Reshaping a helical minibinder against 8-oxo-dGTP diphosphatase

The starting design is a 63-residue helical minibinder that lays its first two helices against an 8-oxo-dGTP diphosphatase from Micromonosporaceae. Every structure and outcome here is computed, and none has been checked by experiment.

Target sequence: MHVVVTGALVENGAVLLVHRRPTRRAYPDLWDLPGGHVEAGESELQALAREMREELGVHIVAESSSRLGDWHAGSGEDAVHVGVWQIGDWVGSPTNRAPDEHDDIAWVGISELSGLPLVHDDMAALVRSLREPDRLPRRDEARTAASPSGPEVHRCSPLRS

Starting binder: KKFREFMLAFAEIVEENGDDKLIEAFDALQEIVQSKKDAKAIYKIAKKYFPDSKEFIALLKEI

This is the structural model for those sequences.
């Protein structure tokens, strides 16, 4: 059984999703939360922080994250347990740092999730219950660095960062 | 909470600088917070990554 963590970044009523490339072996061509496998010696929160940095280029405050629940998928040797976390505080504007895995990232209105092809109904149910996080005050406008109007993430693909 | 505020400020520094050593220190401190380790463990990490920063060391002791 594989252990995976995923993180929900929520701002202005939208959640940040990644679109899995159609060439992926698992769950191709579906929208997912960003995340990845928990490596040996890592806690879920350690893996969450690493994956958000690697896939999105954001630095999360792991202590500000709350576990929403989980979902399970696959069978036999390919069975996976996916932990779902809501992230409270983060710094940076999400970008697609893993273009080999994801061909798009986007801020999607939580009320609009039912119209998307998602990796799992249980993930969608967890995300639909989200509220704006109770984020700490920040210097100046640093808090808006990840605003929905910022990176235009639909086709935003920074080549290098 | 003081620790959450400190980590947020640290994350802003990491974002601005992108230094691998800063990222390593950031991750190490987050592990200690999650494990609820005592101040001695936090202090050891600060001395390892910022041995010359008296201000940073002093700030960590307040946590």
């Amino acid at each position: 059984m594989h252990v995976v963590v995923t993180g929900a970044l929520v701002e202005n009523g939208a959640v940040l999703l990644v679109h899995r490339r159609p060439t992926r072996r698992a769950y191709p061509d579906l929208w997912d939360l960003p995340g990845g496998h928990v490596e040996a010696g890592e806690s879920e929160l350690q893996a969450l922080a690493r994956e958000m940095r690697e896939e999105l280029g954001v630095h999360i405050v792991a202590e500000s994250s709350s576990r929403l629940g989980d979902w399970h998928a696959g069978s036999g040797e390919d069975a996976v347990h996916v932990g779902v976390w809501q992230i409270g505080d983060w710094v940076g504007s999400p970008t697609n740092r893993a273009p080999d895995e994801h061909d798009d990232i986007a801020w999607v209105g939580i009320s609009e999730l039912s119209g998307l092809p998602l990796v799992h109904d249980d993930m969608a149910a967890l995300v639909r219950s989200l509220r704006e996080p109770d984020r700490l005050p920040r210097r100046d406008e640093a808090r808006t660095a990840a605003s929905p109007s910022g990176p235009e993430v639909h086709r935003c693909s920074p080549l290098r960062s | 909470k003081k620790f959450r505020e400190f980590m947020l400020a640290f994350a802003e520094i990491v974002e601005e600088n992108g230094d691998d050593k800063l990222i390593e220190a950031f991750d190490a401190l987050q592990e200690i917070v999650q494990s609820k380790k005592d101040a001695k463990a936090i202090y050891k990490i600060a001395k390892k990554y910022f041995p010359d920063s008296k201000e940073f060391i002093a700030l960590l002791k307040e946590i």

Helix 1 runs across the target's H59, V61, V91 and L136, with salt bridges to D89 and R139. Helix 2 meets the target's L45, Q46 and R53 and hydrogen-bonds to the backbone of I60 and A62. Each round alters the working design, the best so far. Replaced residues always belong to the binder, and the partners they touch to the target.

Round 1 tries E12S and D27W. E12 rests on V91 and pairs with R139, while D27 pairs with R53. Predicted affinity falls, and the binder has no reliable placement. Giving up both salt bridges at once may be too costly.

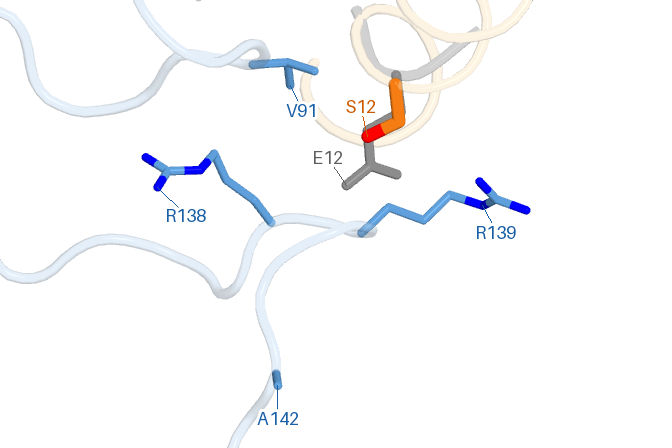
E12S near the target's V91, R138 and R139, with the old side chain gray, the new one orange and target residues blue. Dashes in these pictures mark polar contacts in a single prediction; only those that persist from model to model count as bonds in the text.

Round 2 combines E12K, F50L and F56L. E12 has its V91 and R139 contacts, and neither phenylalanine steadily touches the target. The variant comes out ahead in the prediction and becomes the working design. K12 keeps V91 without the salt bridge, and the binder's R4 now packs against the target's E63. The R139 pairing looks dispensable, though the contacts do not explain the gain.

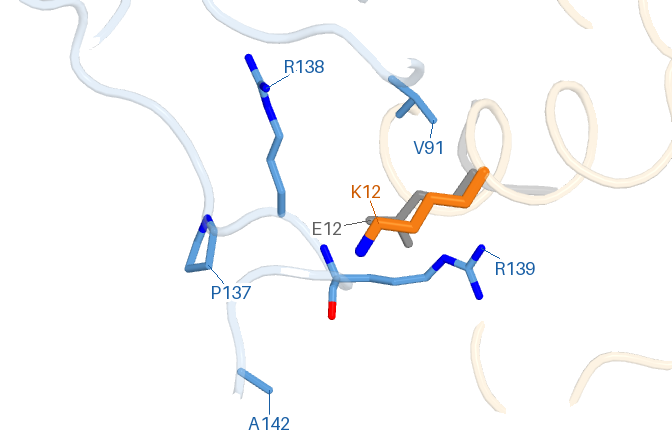
E12K beside the target's V91, R138 and R139.

Round 3 brings A11R, E15Y and Q30F. A11 sits against V91, E15 lies on H59, V91 and G92, and Q30 bonds to the backbone of I60 and A62. This is expected to be a much weaker binder, with no dependable pose. Arginine may not fit where alanine did, and phenylalanine cannot make the glutamine's hydrogen bonds.

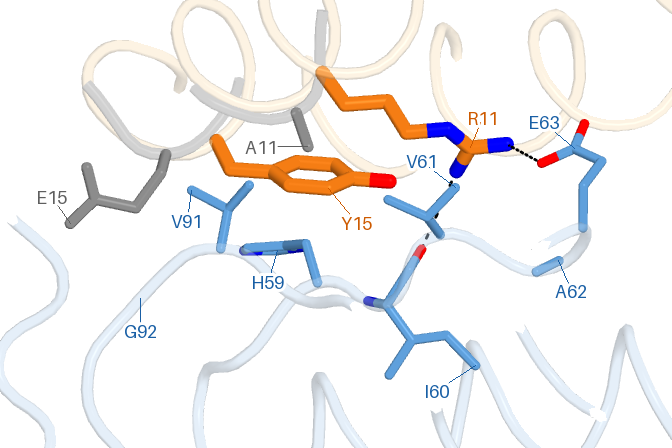
E15Y and A11R with the target's H59, I60, V61 and V91.

In round 4, L8V changes the leucine lying on V61 and L136, and E31Y the glutamate bonded to Q46. Predicted affinity drops sharply, and the model cannot settle on a complex. Valine has less reach and suits a helix less well, while tyrosine may be awkward beside Q46.

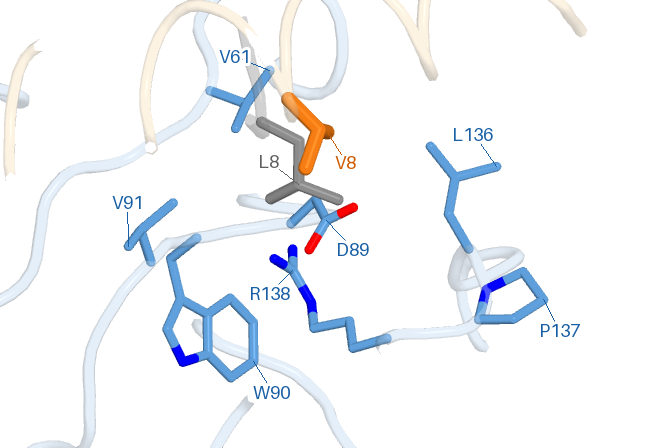
L8V among the target's V61, D89, V91 and L136.

Round 5 pairs L8F, at that same V61 and L136 patch, with D27N, at the R53 salt bridge. The pair comes out behind in the prediction. F8 spreads over V61, D89, V91, L136 and R138, but N27 only grazes R53. The lost charge may outweigh the added packing, or the ring may itself be a poor fit.

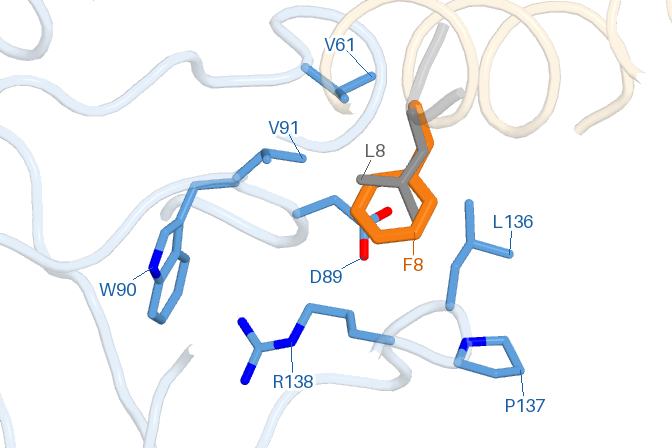
F8 from the L8F replacement, with the target's V61, D89, V91, L136 and R138.

Round 6 makes R4L and E16L. R4 touches E63 and S64, pairs with D89 and bonds to the backbone of D134, whereas E16 now has no lasting partner. The result is expected to be a weaker binder. The pose shifts, and L4 lies against V61, E63 and D89 with no polar bonds. This acidic corner probably prefers a positive side chain.

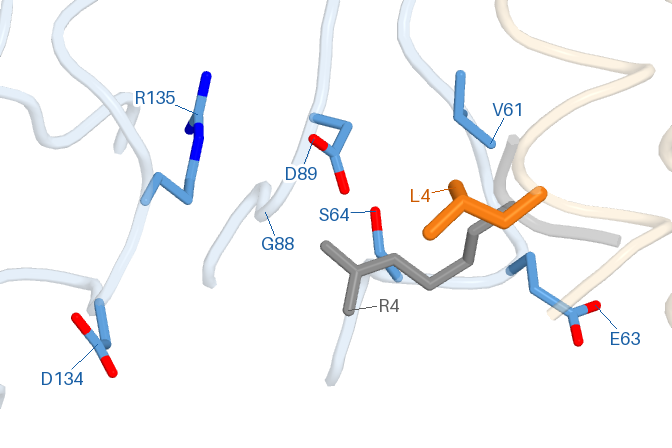
R4L near the target's E63, S64, D89 and D134.

Round 7 introduces E5P, which sits against L136, and E15D, at the H59, V91 and G92 contact. Predicted affinity rises, and both are carried forward. P5 still meets L136, and D15 keeps H59 and V91. The binder's R4 gains a backbone hydrogen bond with E63, and its Q34 packs against A62. Proline is often tolerated in a helix's first turn and may help seat this end.

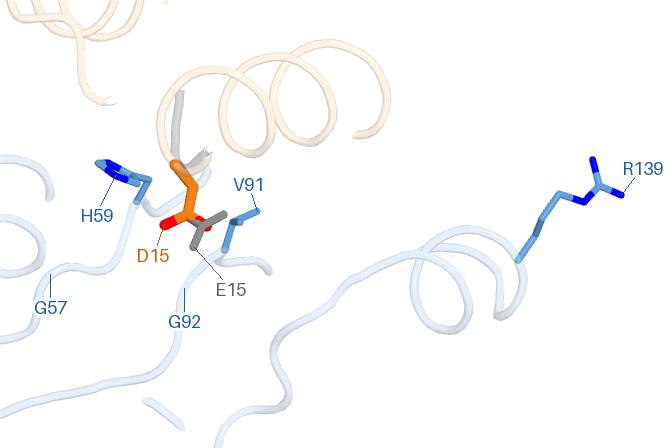
E15D beside the target's H59, V91 and G92.

Round 8 tests M7L and L8H. Both old residues lie on V61, and L8 also reaches L136. The prediction puts this variant ahead, so it becomes the working design. L7 holds V61, while H8 packs against D89, V91 and L136 and hydrogen-bonds to D89. The binder's R4 switches its salt bridge from D89 to E63. Histidine plausibly suits a pocket that is part greasy and part acidic, although L7 may share the credit.

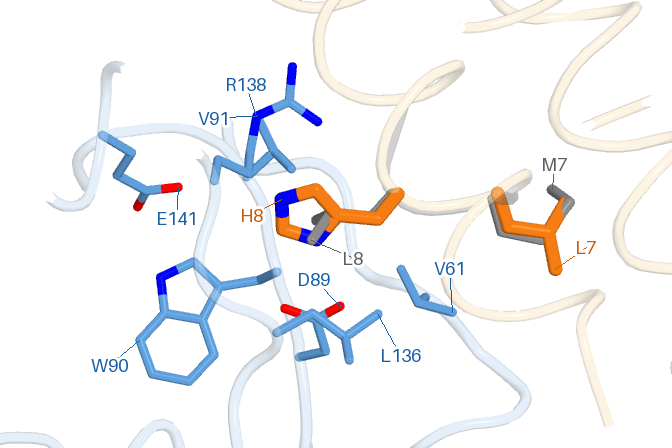
L8H and M7L with the target's V61, D89, V91 and L136.

Round 9 applies A11R, D15E and F26V. A11 faces V91, D15 touches H59 and V91, and F26 just brushes H59 and I60. Predicted affinity falls steeply, leaving no trustworthy pose. Glutamate was accommodated at position 15 earlier, so suspicion rests on crowding by R11 or the loss of the ring at 26.

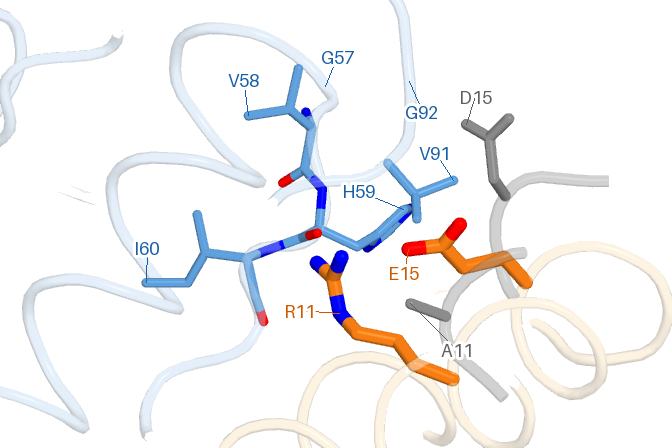
D15E and A11R laid onto the earlier design's pose, near the target's H59, I60 and V91.

Round 10 consists of H8V, D15N and Q30N. H8 bonds to D89, D15 rests on H59 and V91, and Q30 bonds to the backbone of I60 and A62. In the prediction, the variant comes out behind. Both asparagines preserve their predecessors' contacts, but V8 only skims V61 and V91, and the binder's R4 swings from E63 back to D89. Losing the histidine is the likeliest cause.

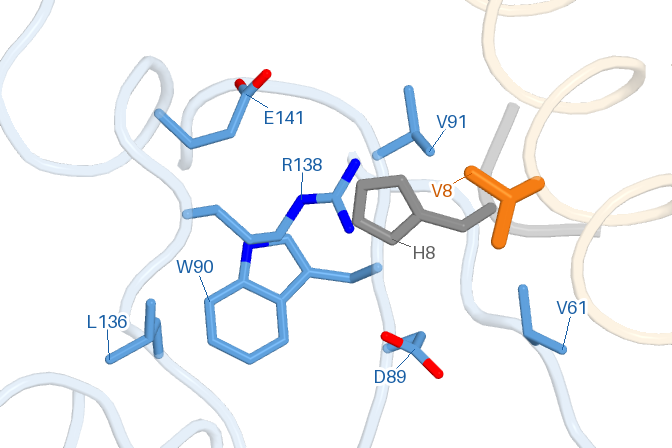
H8V facing the target's V61, D89, V91 and L136.

Round 11 tries L7F, at the V61 contact, with A9G, which has no steady partner. Predicted affinity goes down. F7 hardly meets V61, and the binder loses both R4's salt bridge to E63 and V33's packing on it. The ring seems to fit less snugly than leucine, and glycine may loosen the helix.

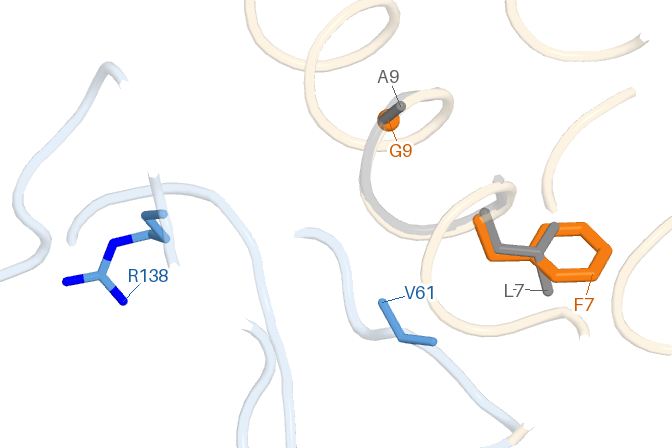
L7F and A9G with the target's V61 and R138.

Round 12 groups A9P, D27S and E31D. A9 is off the interface, D27 pairs with R53, and E31 bonds to and packs against Q46. A far weaker binder is expected, and its position is uncertain. Proline in mid-helix probably disrupts helix 1, and serine cannot supply a charge for R53.

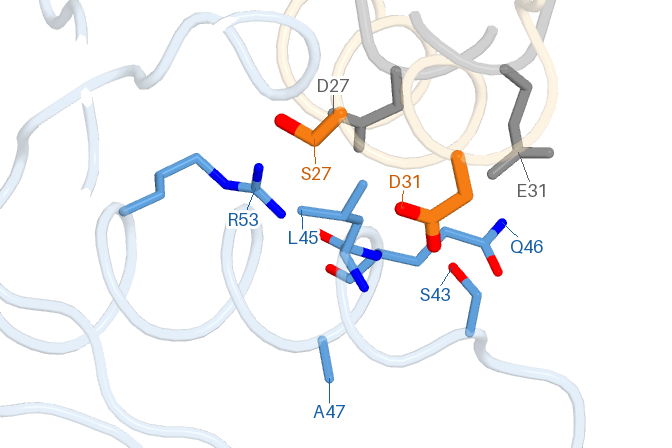
E31D and D27S laid onto the earlier design's pose, near the target's Q46 and R53.

Round 13 places glutamines through F26Q and E31Q. F26 lightly touches H59 and I60, and E31 engages Q46. The variant lands far behind in the prediction, without a convincing pose. Despite its slight contact, F26 may support the binder's own fold, but the lost charge at 31 could also matter.

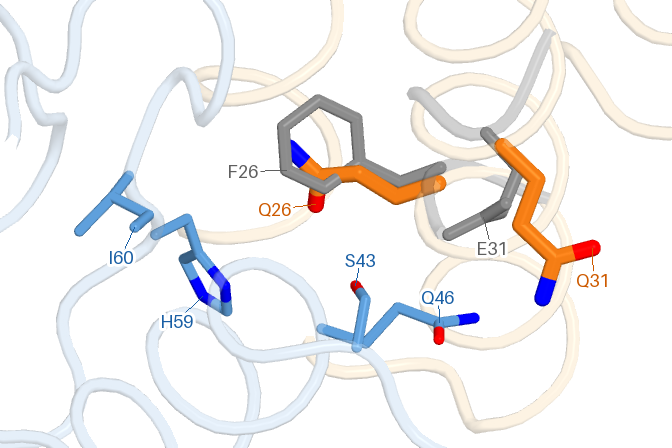
F26Q and E31Q laid onto the earlier design's pose, with the target's Q46, H59 and I60.

Round 14 makes D15L, D27S and E31Y, whose old side chains meet H59 and V91, R53, and Q46 respectively. Predicted affinity falls a long way. L15 keeps the same neighbours, S27 loses hold of the target, and Y31 lies on L45 and Q46 without a hydrogen bond. Nonpolar contact apparently does not make up for helix 2's lost polar links.

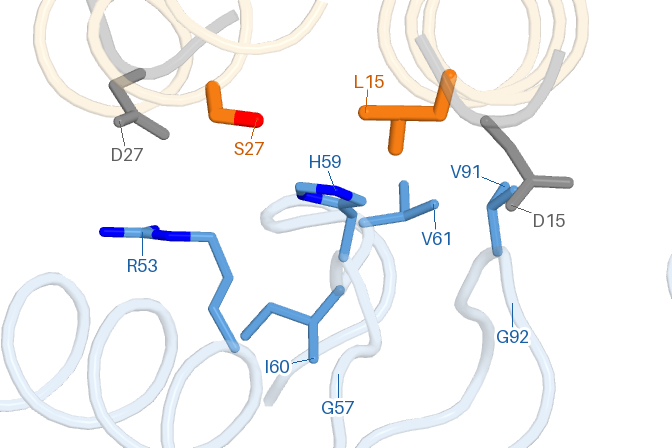
D15L and D27S with the target's R53, H59 and V91.

Round 15 turns to L29A and K54E, neither in steady contact with the target. This is expected to be a stronger binder, and it takes over as the working design. The new residues also stay off the interface, but the binder's R4 adds packing and a hydrogen bond to the backbone of E63. The effect is presumably indirect, perhaps through helix packing or overall charge.

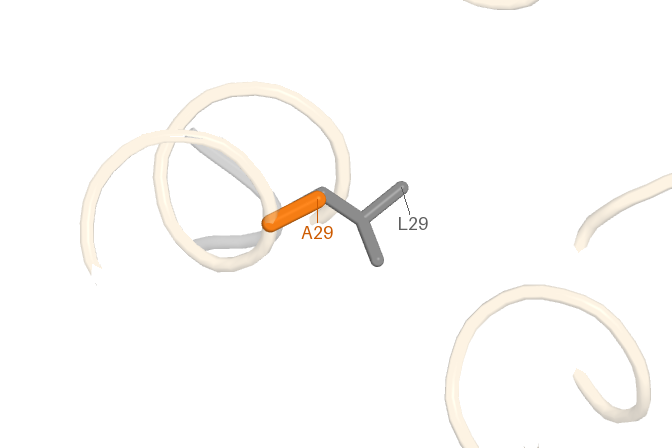
L29A, with no target residue close enough to be drawn.

Round 16 pairs A11D, against V91, with V14I, against H59. Predicted affinity plunges, and no clear binding mode emerges. Pressing a carboxylate onto valine is probably costly, and the larger isoleucine may add crowding.

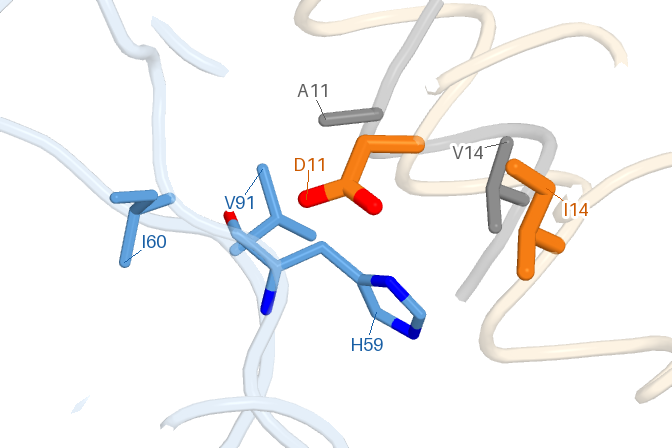
A11D and V14I beside the target's H59, I60 and V91.

Round 17 combines H8V, at the D89, V91 and L136 pocket, with E54K, which restores the lysine away from the interface. The prediction places it behind. V8 touches D89 and L136 but cannot hydrogen-bond through its side chain, and the binder's R4 again leaves E63 for D89. This echoes round 10, though the change at 54 may contribute.

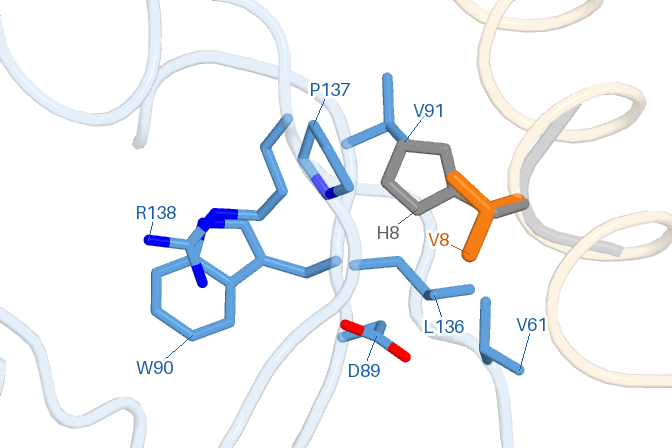
H8V with the target's D89, V91 and L136.

Round 18 tests I13E, which has no regular partner, and E31D, at the Q46 hydrogen bond. Predicted affinity is essentially unchanged, so the working design stays. D31 keeps that bond and packs against Q46, while the binder's K37 replaces R4 in pairing with E63. Either acid seems to serve at 31, which points to A9P or D27S as the trouble in round 12.

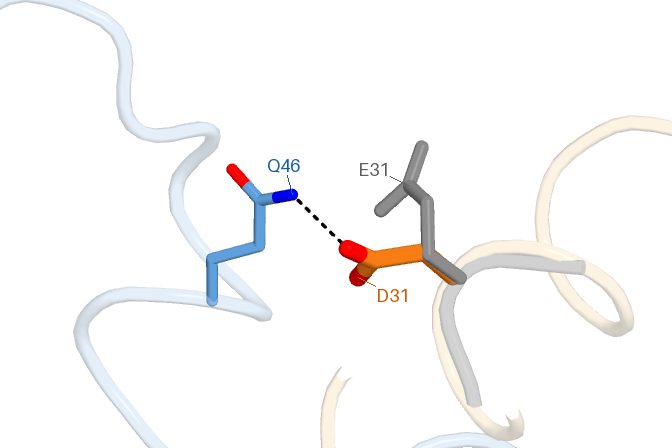
E31D next to the target's Q46.

Round 19 brings H8E, V33H and Q34W. H8 bonds to D89, V33 packs against E63, and Q34 grazes L45 and A62. The variant is expected to be a much weaker binder and has no credible placement. E8 would likely repel D89, and the bulkier residues on helix 2 may clash.

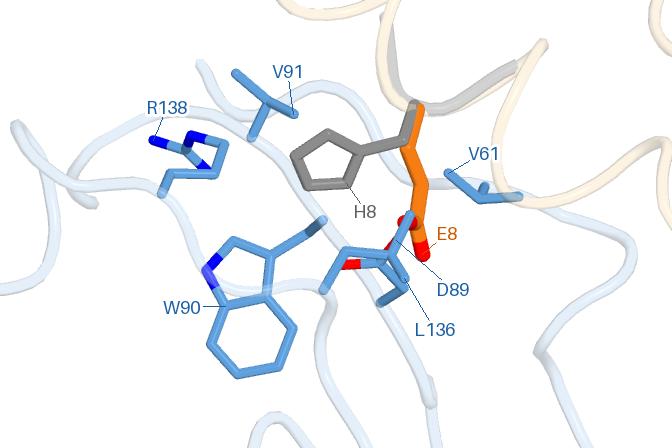
H8E laid onto the earlier design's pose, near the target's D89, V91 and L136.

The best design overall is the one from round 15, which has a confidently modelled interface and comes out far ahead of the start in the prediction. It carries E5P, M7L, L8H, E12K, E15D, L29A, F50L, K54E and F56L.

Final binder: KKFRPFLHAFAKIVDENGDDKLIEAFDAAQEIVQSKKDAKAIYKIAKKYLPDSEELIALLKEI

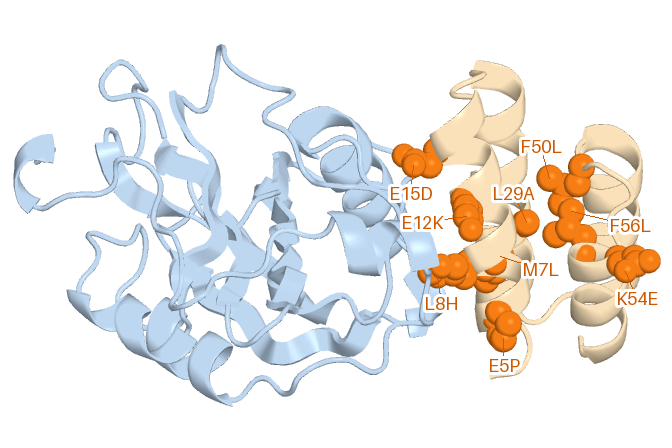
The whole final complex, with the target pale blue, the binder pale orange and side chains that differ from the start as orange spheres.

Since the replacements always came in groups, the lessons for single positions are inferences. On helix 1, the predictions favor arginine at 4 for the target's acidic E63 corner, leucine at 7 on V61, and histidine at 8 to bond with D89 while packing on V91 and L136. They favor a small alanine at 11 against V91, with the binder's V14 and D15 lying on the target's H59. The salt bridges to R139 can be spared.

On helix 2, they favor aspartate at 27 for the target's R53, an amide at 30 for the backbone of I60 and A62, and an acid at 31 for Q46, with the binder's I23, F26 and V33 retained. They disfavor charge or bulk at 11, valine or glutamate at 8, glycine or proline in the middle of helix 1, and aromatic rings in place of helix 2's polar contacts.